# Substitutions in a minibinder against a Cellvibrionaceae phasin family protein

The target was a phasin family protein from Cellvibrionaceae.

Target sequence: MFDQITEQFQRTLKPVSDLATINAQVTEQLLQQQTNLFTGMMNDGVNFAKNVSEQKDMGAILEAQKSYAEGVQEKLVATTKDAYAVMTQAQEKVGEVLKTAFAEAKENAAEVTAKATKAATKAAAAK

Starting minibinder: LFKIFRKFIRKNAEFYRELLEFLREVQSGKGLSAEEIEEKALAFLEKQQESFEEFMAELEELESQ

Structure prediction before any mutation:
Amino acid sequence: MFDQITEQFQRTLKPVSDLATINAQVTEQLLQQQTNLFTGMMNDGVNFAKNVSEQKDMGAILEAQKSYAEGVQEKLVATTKDAYAVMTQAQEKVGEVLKTAFAEAKENAAEVTAKATKAATKAAAAK
Amino acid sequence: LFKIFRKFIRKNAEFYRELLEFLREVQSGKGLSAEEIEEKALAFLEKQQESFEEFMAELEELESQ
Repeated sequence: MFDQITEQFQRTLKPVSDLATINAQVTEQLLQQQTNLFTGMMNDGVNFAKNVSEQKDMGAILEAQKSYAEGVQEKLVATTKDAYAVMTQAQEKVGEVLKTAFAEAKENAAEVTAKATKAATKAAAAK
Repeated sequence: LFKIFRKFIRKNAEFYRELLEFLREVQSGKGLSAEEIEEKALAFLEKQQESFEEFMAELEELESQ
């Protein structure tokens, strides 16, 4: 049976539920990026150790070390770019959640709009 | 990079936990008006936006090096 109070209650909770989903997705993606970076760096380190374990020439060892360091740097840069892209997309999703909350508030009058404006002002001042 | 990721992931986990606690409090039906729920929901949205902006600024600083 339709219940106005229950439906309004669920509409109010939807932004919180959506935010929890976005938060979980971002956390999962960043953890996966961190795991991939760590695994890649470990694999490179193992290959470096193999390469230098058979080398007598210090010049060749130093060149192998430089090659390893450059590969790690490349992975760090790529991971940073990928993380920024994840966050850009997540910020767009948070913006959509906020936009949806305001659209629903249009039906519930100026009270909700005043609260959203006041909360946004407080957040900016807290920075 | 690992330090920046670790810091943000921890903050996100704490924030996620706060969201779940809020949802549980609302489900219990104890003492929160619809108006209070809306106010807190909007505050959570603002807090998350600020956290995302802070992390993105840290990433941007690393990239500029």

All structures and binding changes described here were predicted by a computational model, and none was measured.

## Positions along the binder's two helices

The first variant changed the binder from F to H at position 8, in the first helix, and F to K at position 55, in the second. The starting design had no reliable placement on the target, so neither phenylalanine had known partners. The variant ranked worse and was not reliably placed either. Losing hydrophobic surface may have hurt, but the two substitutions could not be judged separately.

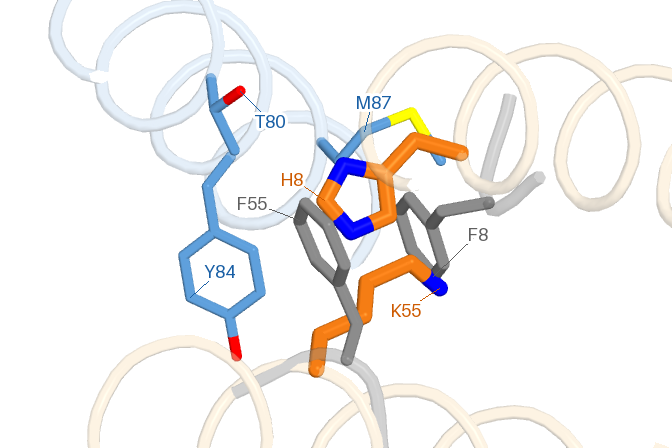
F to H at position 8 and F to K at position 55, with old side chains gray, new ones orange, and target T80, Y84 and M87 blue. Each close-up shows one of several predicted models, with close polar atoms joined by dashes; the text counts only contacts that most of the models share.

Next came E to F at position 53, in the second helix, where the glutamate's partners were unknown. The ranking stayed about level, and the starting design was kept. Trading a charge for an aromatic ring left the binding arrangement uncertain.

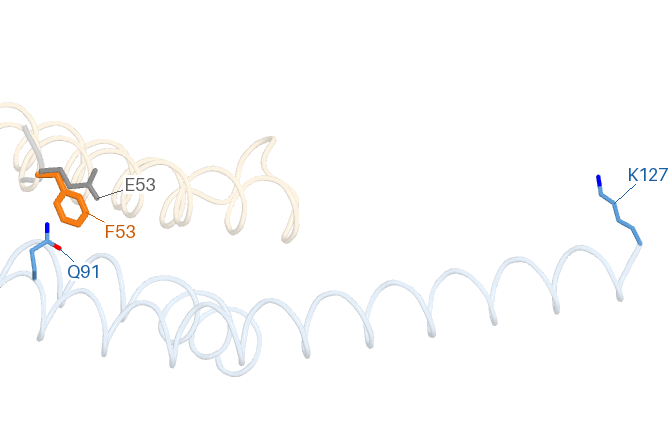
E to F at position 53, with target Q91 and K127.

One helical turn earlier, E to Y at position 50 replaced another glutamate with undefined contacts. This variant ranked about the same as the start and was set aside. The tyrosine found no consistent partner on the target.

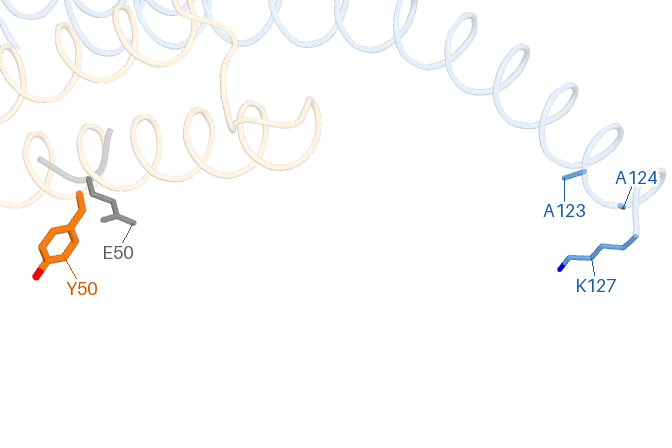
E to Y at position 50, with target A123, A124 and K127.

F to N at position 52 put a small amide in the second helix, in place of a ring with no assignable contacts. By the model, this variant was less likely to bind than the start. It had no dependable pose to explain why.

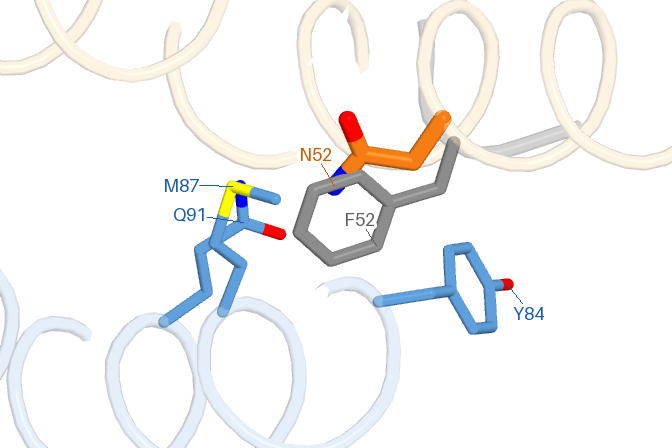
F to N at position 52, with target Y84, M87 and Q91.

F to A at position 2 and L to M at position 59 altered residues near opposite ends of the chain, both with unknown partners. The pair ranked lower, and the complex remained ill defined. Removing the ring may have cost hydrophobic packing, though the methionine could also have been responsible.

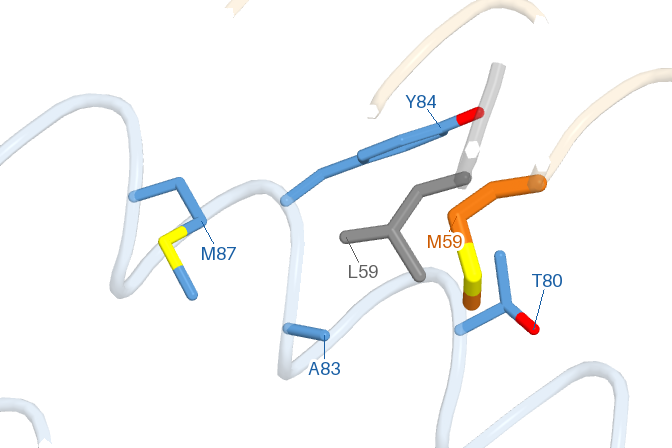
L to M at position 59, with target T80, A83, Y84 and M87.

L to I at position 19 moved the branch point of a first-helix side chain whose contacts were unresolved. The result ranked worse than the start. Isoleucine generally suits helices less well than leucine, but no trustworthy complex was available to suggest a cause at the interface.

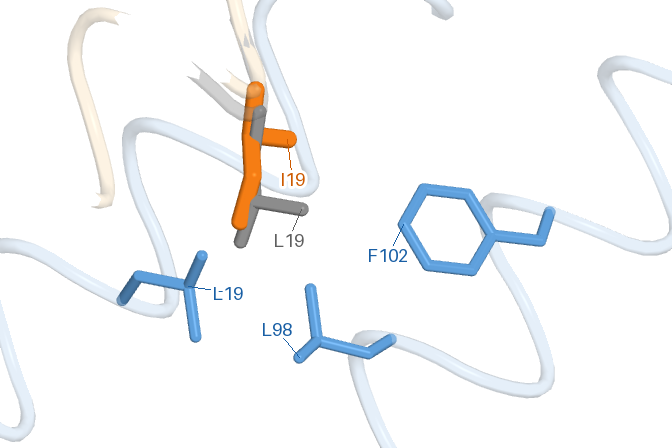
L to I at binder position 19, with target L19, L98 and F102.

Another variant paired F to Y at position 2 with E to R at position 60, adding a hydroxyl and reversing a charge at sites without established contacts. The predicted effect was negative, so the start remained the best design so far. The binder's placement was still too uncertain to offer a reason.

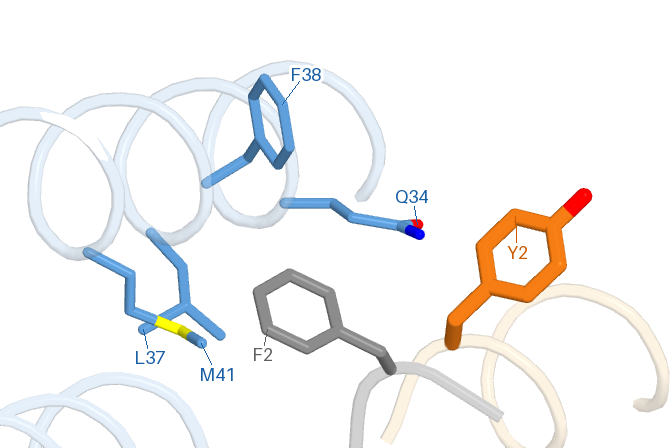
F to Y at position 2, with target Q34, L37, F38 and M41.

## The second helix

L to I at position 42 exchanged a leucine with unknown partners for its isomer. This variant ranked higher and became the best design so far. The binder now had a defined position, with its I42 resting against target L98 and F102. The shape of isoleucine may have fitted that hydrophobic patch better, though there was no reliable leucine pose for comparison.

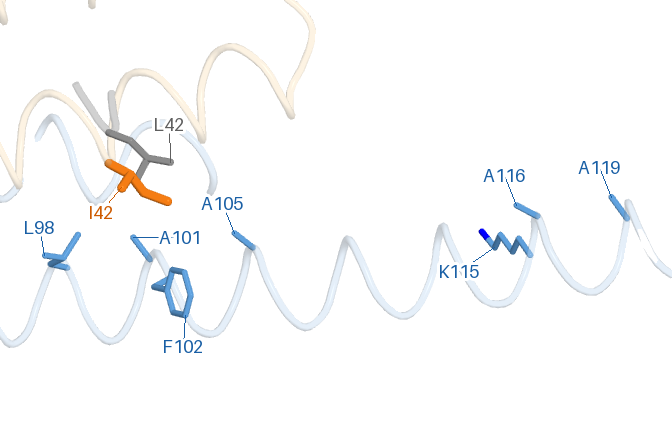
L to I at position 42, with target L98, A101, F102 and A105.

On that background, F to H at position 44 replaced a ring that only grazed target L19. The variant ranked lower and was dropped. Histidine grazed the same residue, but contacts shifted elsewhere. Binder I42 lost target L98 and binder Q49 lost target V94, while binder F5 and M56 gained target T79 and Q91, respectively. The more polar ring may have disturbed the seating of the second helix.

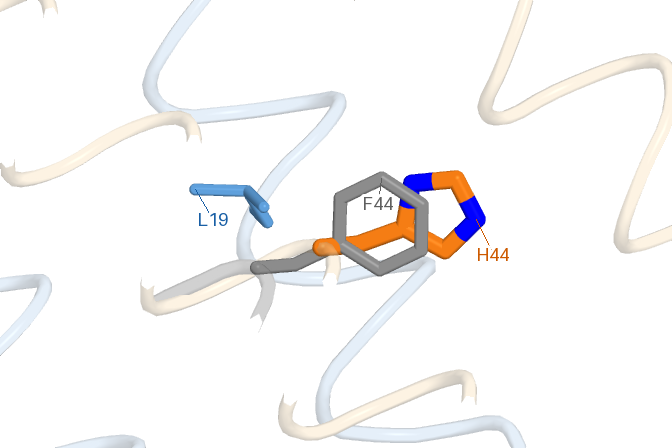
F to H at position 44, with target L19.

L to A at position 45 trimmed a side chain that had lain against target L19, V97 and L98. The predicted effect was positive, and the alanine was carried forward. It still reached target L19 and L98. Binder Q49 gained a backbone hydrogen bond to target Q91 and binder F52 met target I22, although binder F15 and Q48 left target L19. A smaller residue probably let the helix settle more favorably.

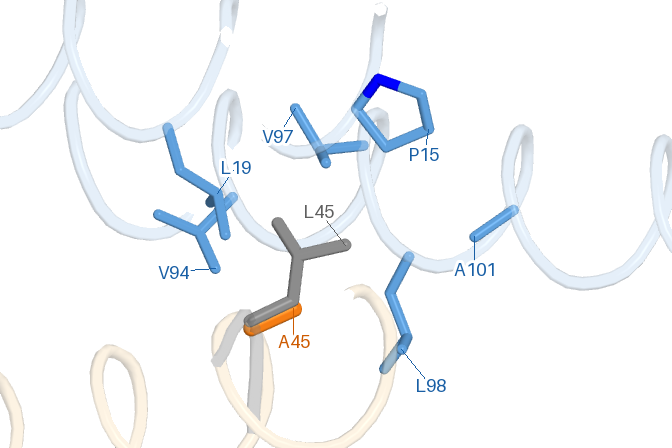
L to A at position 45, with target L19, V94, V97 and L98.

E to I at position 38 and E to L at position 63 were made together. Binder E38 had touched target T12 and A105 and hydrogen-bonded to N108, while binder E63 had lain against target K81. The pair ranked better, and both were kept. Binder I38 contacted target E104 and A105, binder L63 contacted target T80 and K81, and binder I42 gained target A101. Hydrogen bonds from binder N12 and Q48 to target N23 disappeared. Added nonpolar packing, or removal of a negative charge near target E104, may have helped, but neither substitution was tested alone.

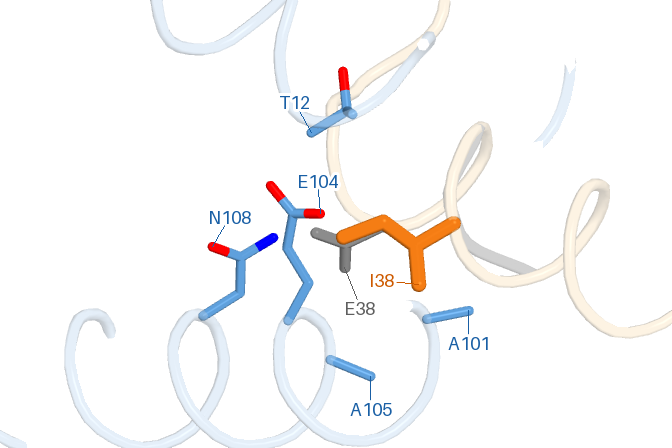
E to I at position 38, with target T12, E104, A105 and N108.

The next variant combined A to P at position 34 with F to Y at position 52. The alanine had only brushed target T12 and N108, whereas the phenylalanine had sat against target I22, M87, A90, Q91 and V94. The ranking hardly moved, and neither was adopted. Proline skimmed target Q8 and T12, tyrosine retained target M87, A90 and V94, and binder Q48 gained packing and a hydrogen bond with target L19. Gains and losses may have cancelled.

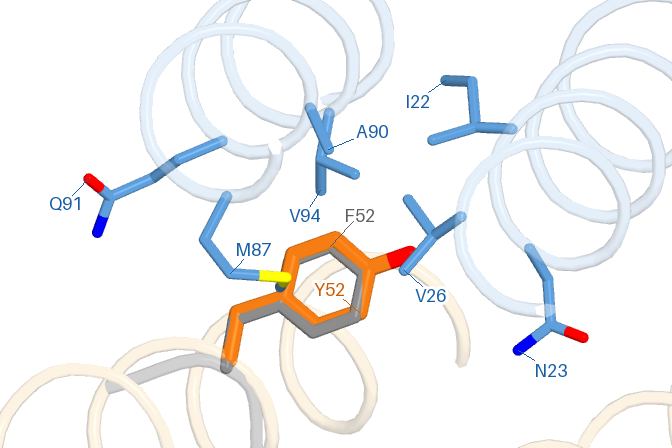
F to Y at position 52, with target I22, M87, A90, Q91 and V94.

F to N at position 52 was then tried on the best design so far, removing that same broadly contacting ring. The model rated this variant more likely to bind, and it was carried forward. Asparagine lay against target M87 and Q91 and hydrogen-bonded to Q91. Binder Q48 regained its bond to target N23, though binder F8, Y16 and Q48 each lost some packing. Because this substitution had ranked lower in the starting design, its value probably depended on the intervening changes positioning the amide beside a polar partner.

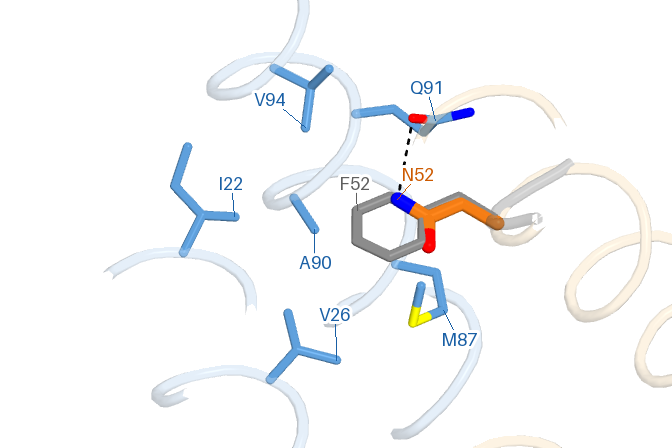
F to N at position 52, with target I22, M87, Q91 and V94.

## The face formed by both helices

In the first helix, F to M at position 5 was paired with L to I at position 19. The phenylalanine had touched target L30 and A83, and the leucine target L19 and A20. This variant ranked higher and became the best design so far. Methionine contacted target L30 and Q34, while isoleucine kept the leucine's partners. Binder L1 reached target T80, and binder N12 formed hydrogen bonds to the backbone and side chain of target N23. The flexible methionine may have eased the helix into place. However, the isoleucine had been tested alone only in the starting design, so credit could not be assigned.

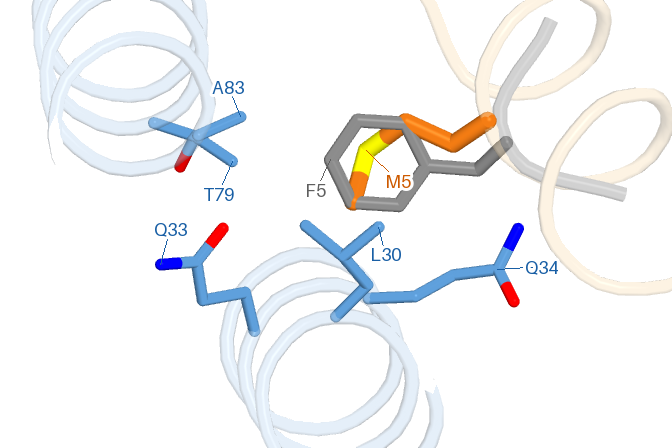
F to M at position 5, with target L30, Q34 and A83.

Q to R at position 49 changed a second-helix residue whose backbone hydrogen-bonded to target Q91. The predicted effect was about neutral, and glutamine stayed. Arginine preserved that bond, as a backbone interaction would allow, and also reached target L98, while binder M56 gained target Q91. The extra packing brought no evident benefit.

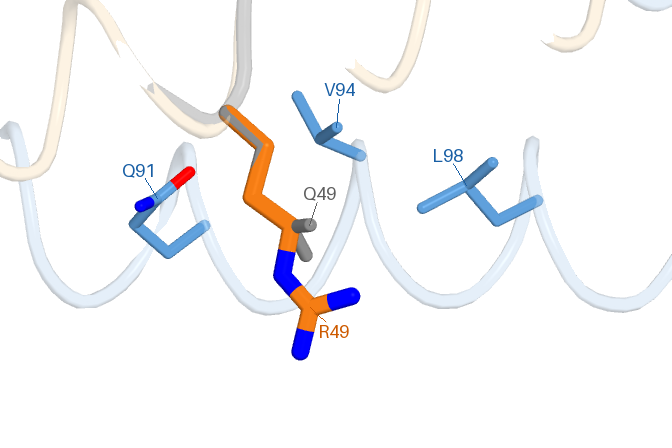
Q to R at position 49, with target Q91, V94 and L98.

F to L at position 2 and I to V at position 37 shrank two hydrophobic residues. Binder F2 had touched target Q34, L37, F38 and M41, and binder I37 had touched target T12 and L13. The variant ranked about level and was not kept. Leucine held on to target Q34 and L37 and added a backbone hydrogen bond to Q34, while valine retained only target T12. These opposite ends of the interface seemed to tolerate smaller nonpolar side chains.

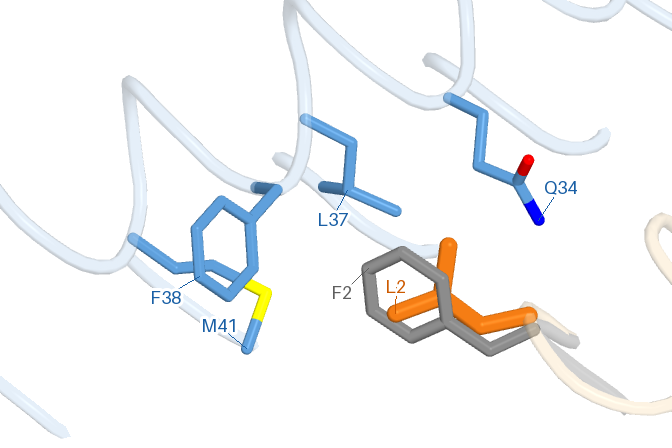
F to L at position 2, with target Q34, L37, F38 and M41.

E to I at position 60 removed a glutamate that both leaned on target Y84 and hydrogen-bonded to it. The ranking was essentially unchanged, so glutamate remained. Isoleucine still touched the tyrosine, suggesting that the hydrogen bond mattered little or that nonpolar contact made up for it.

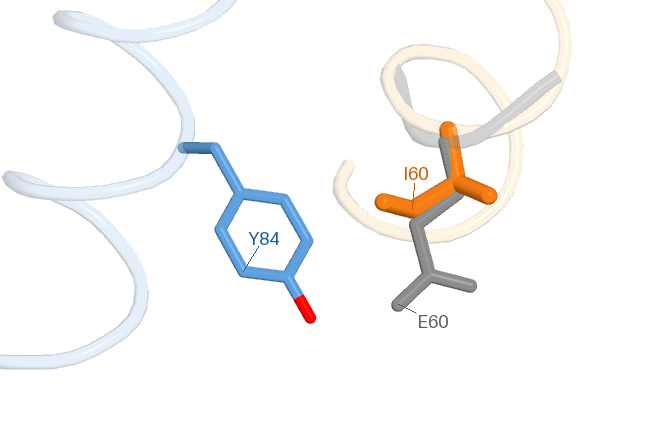
E to I at position 60, with target Y84.

A to L at position 41 came with Q to P at position 49. The alanine had made only faint contact with target P15, V16 and A101, and the glutamine's backbone had bonded to target Q91. The variant ranked far worse and was discarded. The binder no longer had a reliable placement. Proline lacks the backbone NH that a helix needs, and leucine may have crowded a tight space, so either or both could have been responsible.

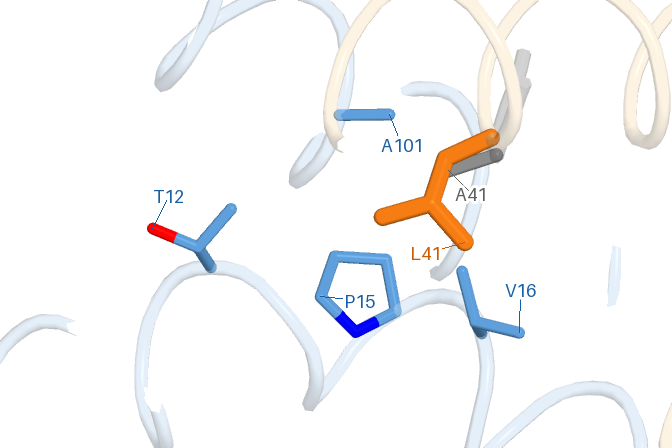
A to L at position 41, overlaid with target T12, P15, V16 and A101.

M to Y at position 5 put an aromatic ring where methionine had touched target L30 and Q34. By the model, the variant was less likely to bind, and methionine was retained. Tyrosine contacted target L30, Q33 and A83 and hydrogen-bonded to Q33. Binder N12 and Q49 regained some packing, but binder L1 lost target T80 and binder Y16 lost target A24. Like the earlier phenylalanine, the rigid ring reached toward target A83 and may have seated the first helix less well.

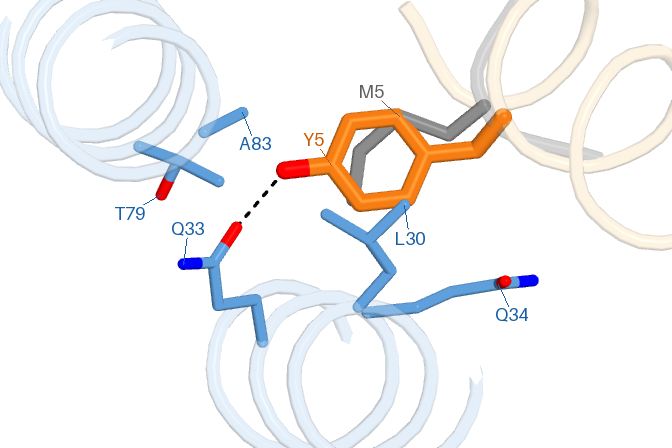
M to Y at position 5, with target L30, Q33, Q34 and A83.

## The interface as a whole

The best design overall ranked far better than the start and had a confidently predicted interface. It carried M5, I19, I38, I42, A45, N52 and L63 in place of the original residues.

Final sequence: LFKIMRKFIRKNAEFYREILEFLREVQSGKGLSAEEIIEKAIAFAEKQQESNEEFMAELEELLSQ

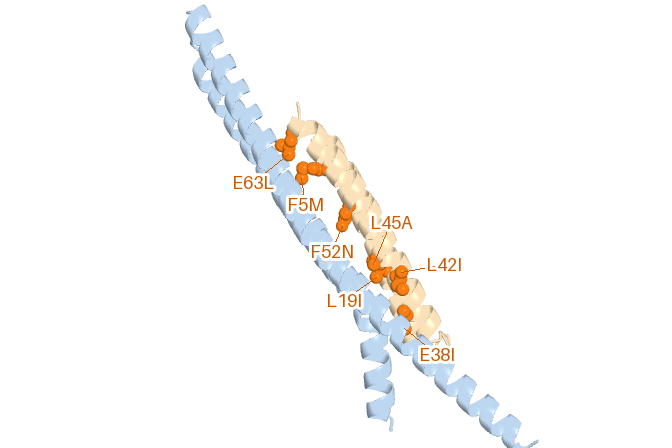
The final complex, with the target pale blue, the binder pale orange, and side chains that differ from the start as orange spheres.

The predictions favored a long, mostly hydrophobic face on two helices. On the first, binder F2 met the target patch around L37 and F38, binder M5, F8 and I9 gathered around target L30, and binder I19 lay on target L19 and A20. On the second, binder I38, I42 and A45 covered the target stretch from L98 to N108, while binder F55, M56, L59 and L63 covered target T80 to T88. Single substitutions supported isoleucine at position 42, small alanine at 45, and phenylalanine over histidine at 44. Flexible methionine was preferred to tyrosine at 5, and aliphatic residues at 38 and 63 were favored as a pair.

Between these patches, the modelled interface used amides. Binder N12 and Q48 hydrogen-bonded to target N23, and binder N52 to target Q91, although N52 was favored only after other substitutions had given the binder a defined pose.

The predictions argued against making positions 8 and 55 polar together, and most strongly against combining a larger residue at 41 with proline at 49. Extra contacts alone, as with arginine at 49 or tyrosine at 5, were not enough to improve predicted binding.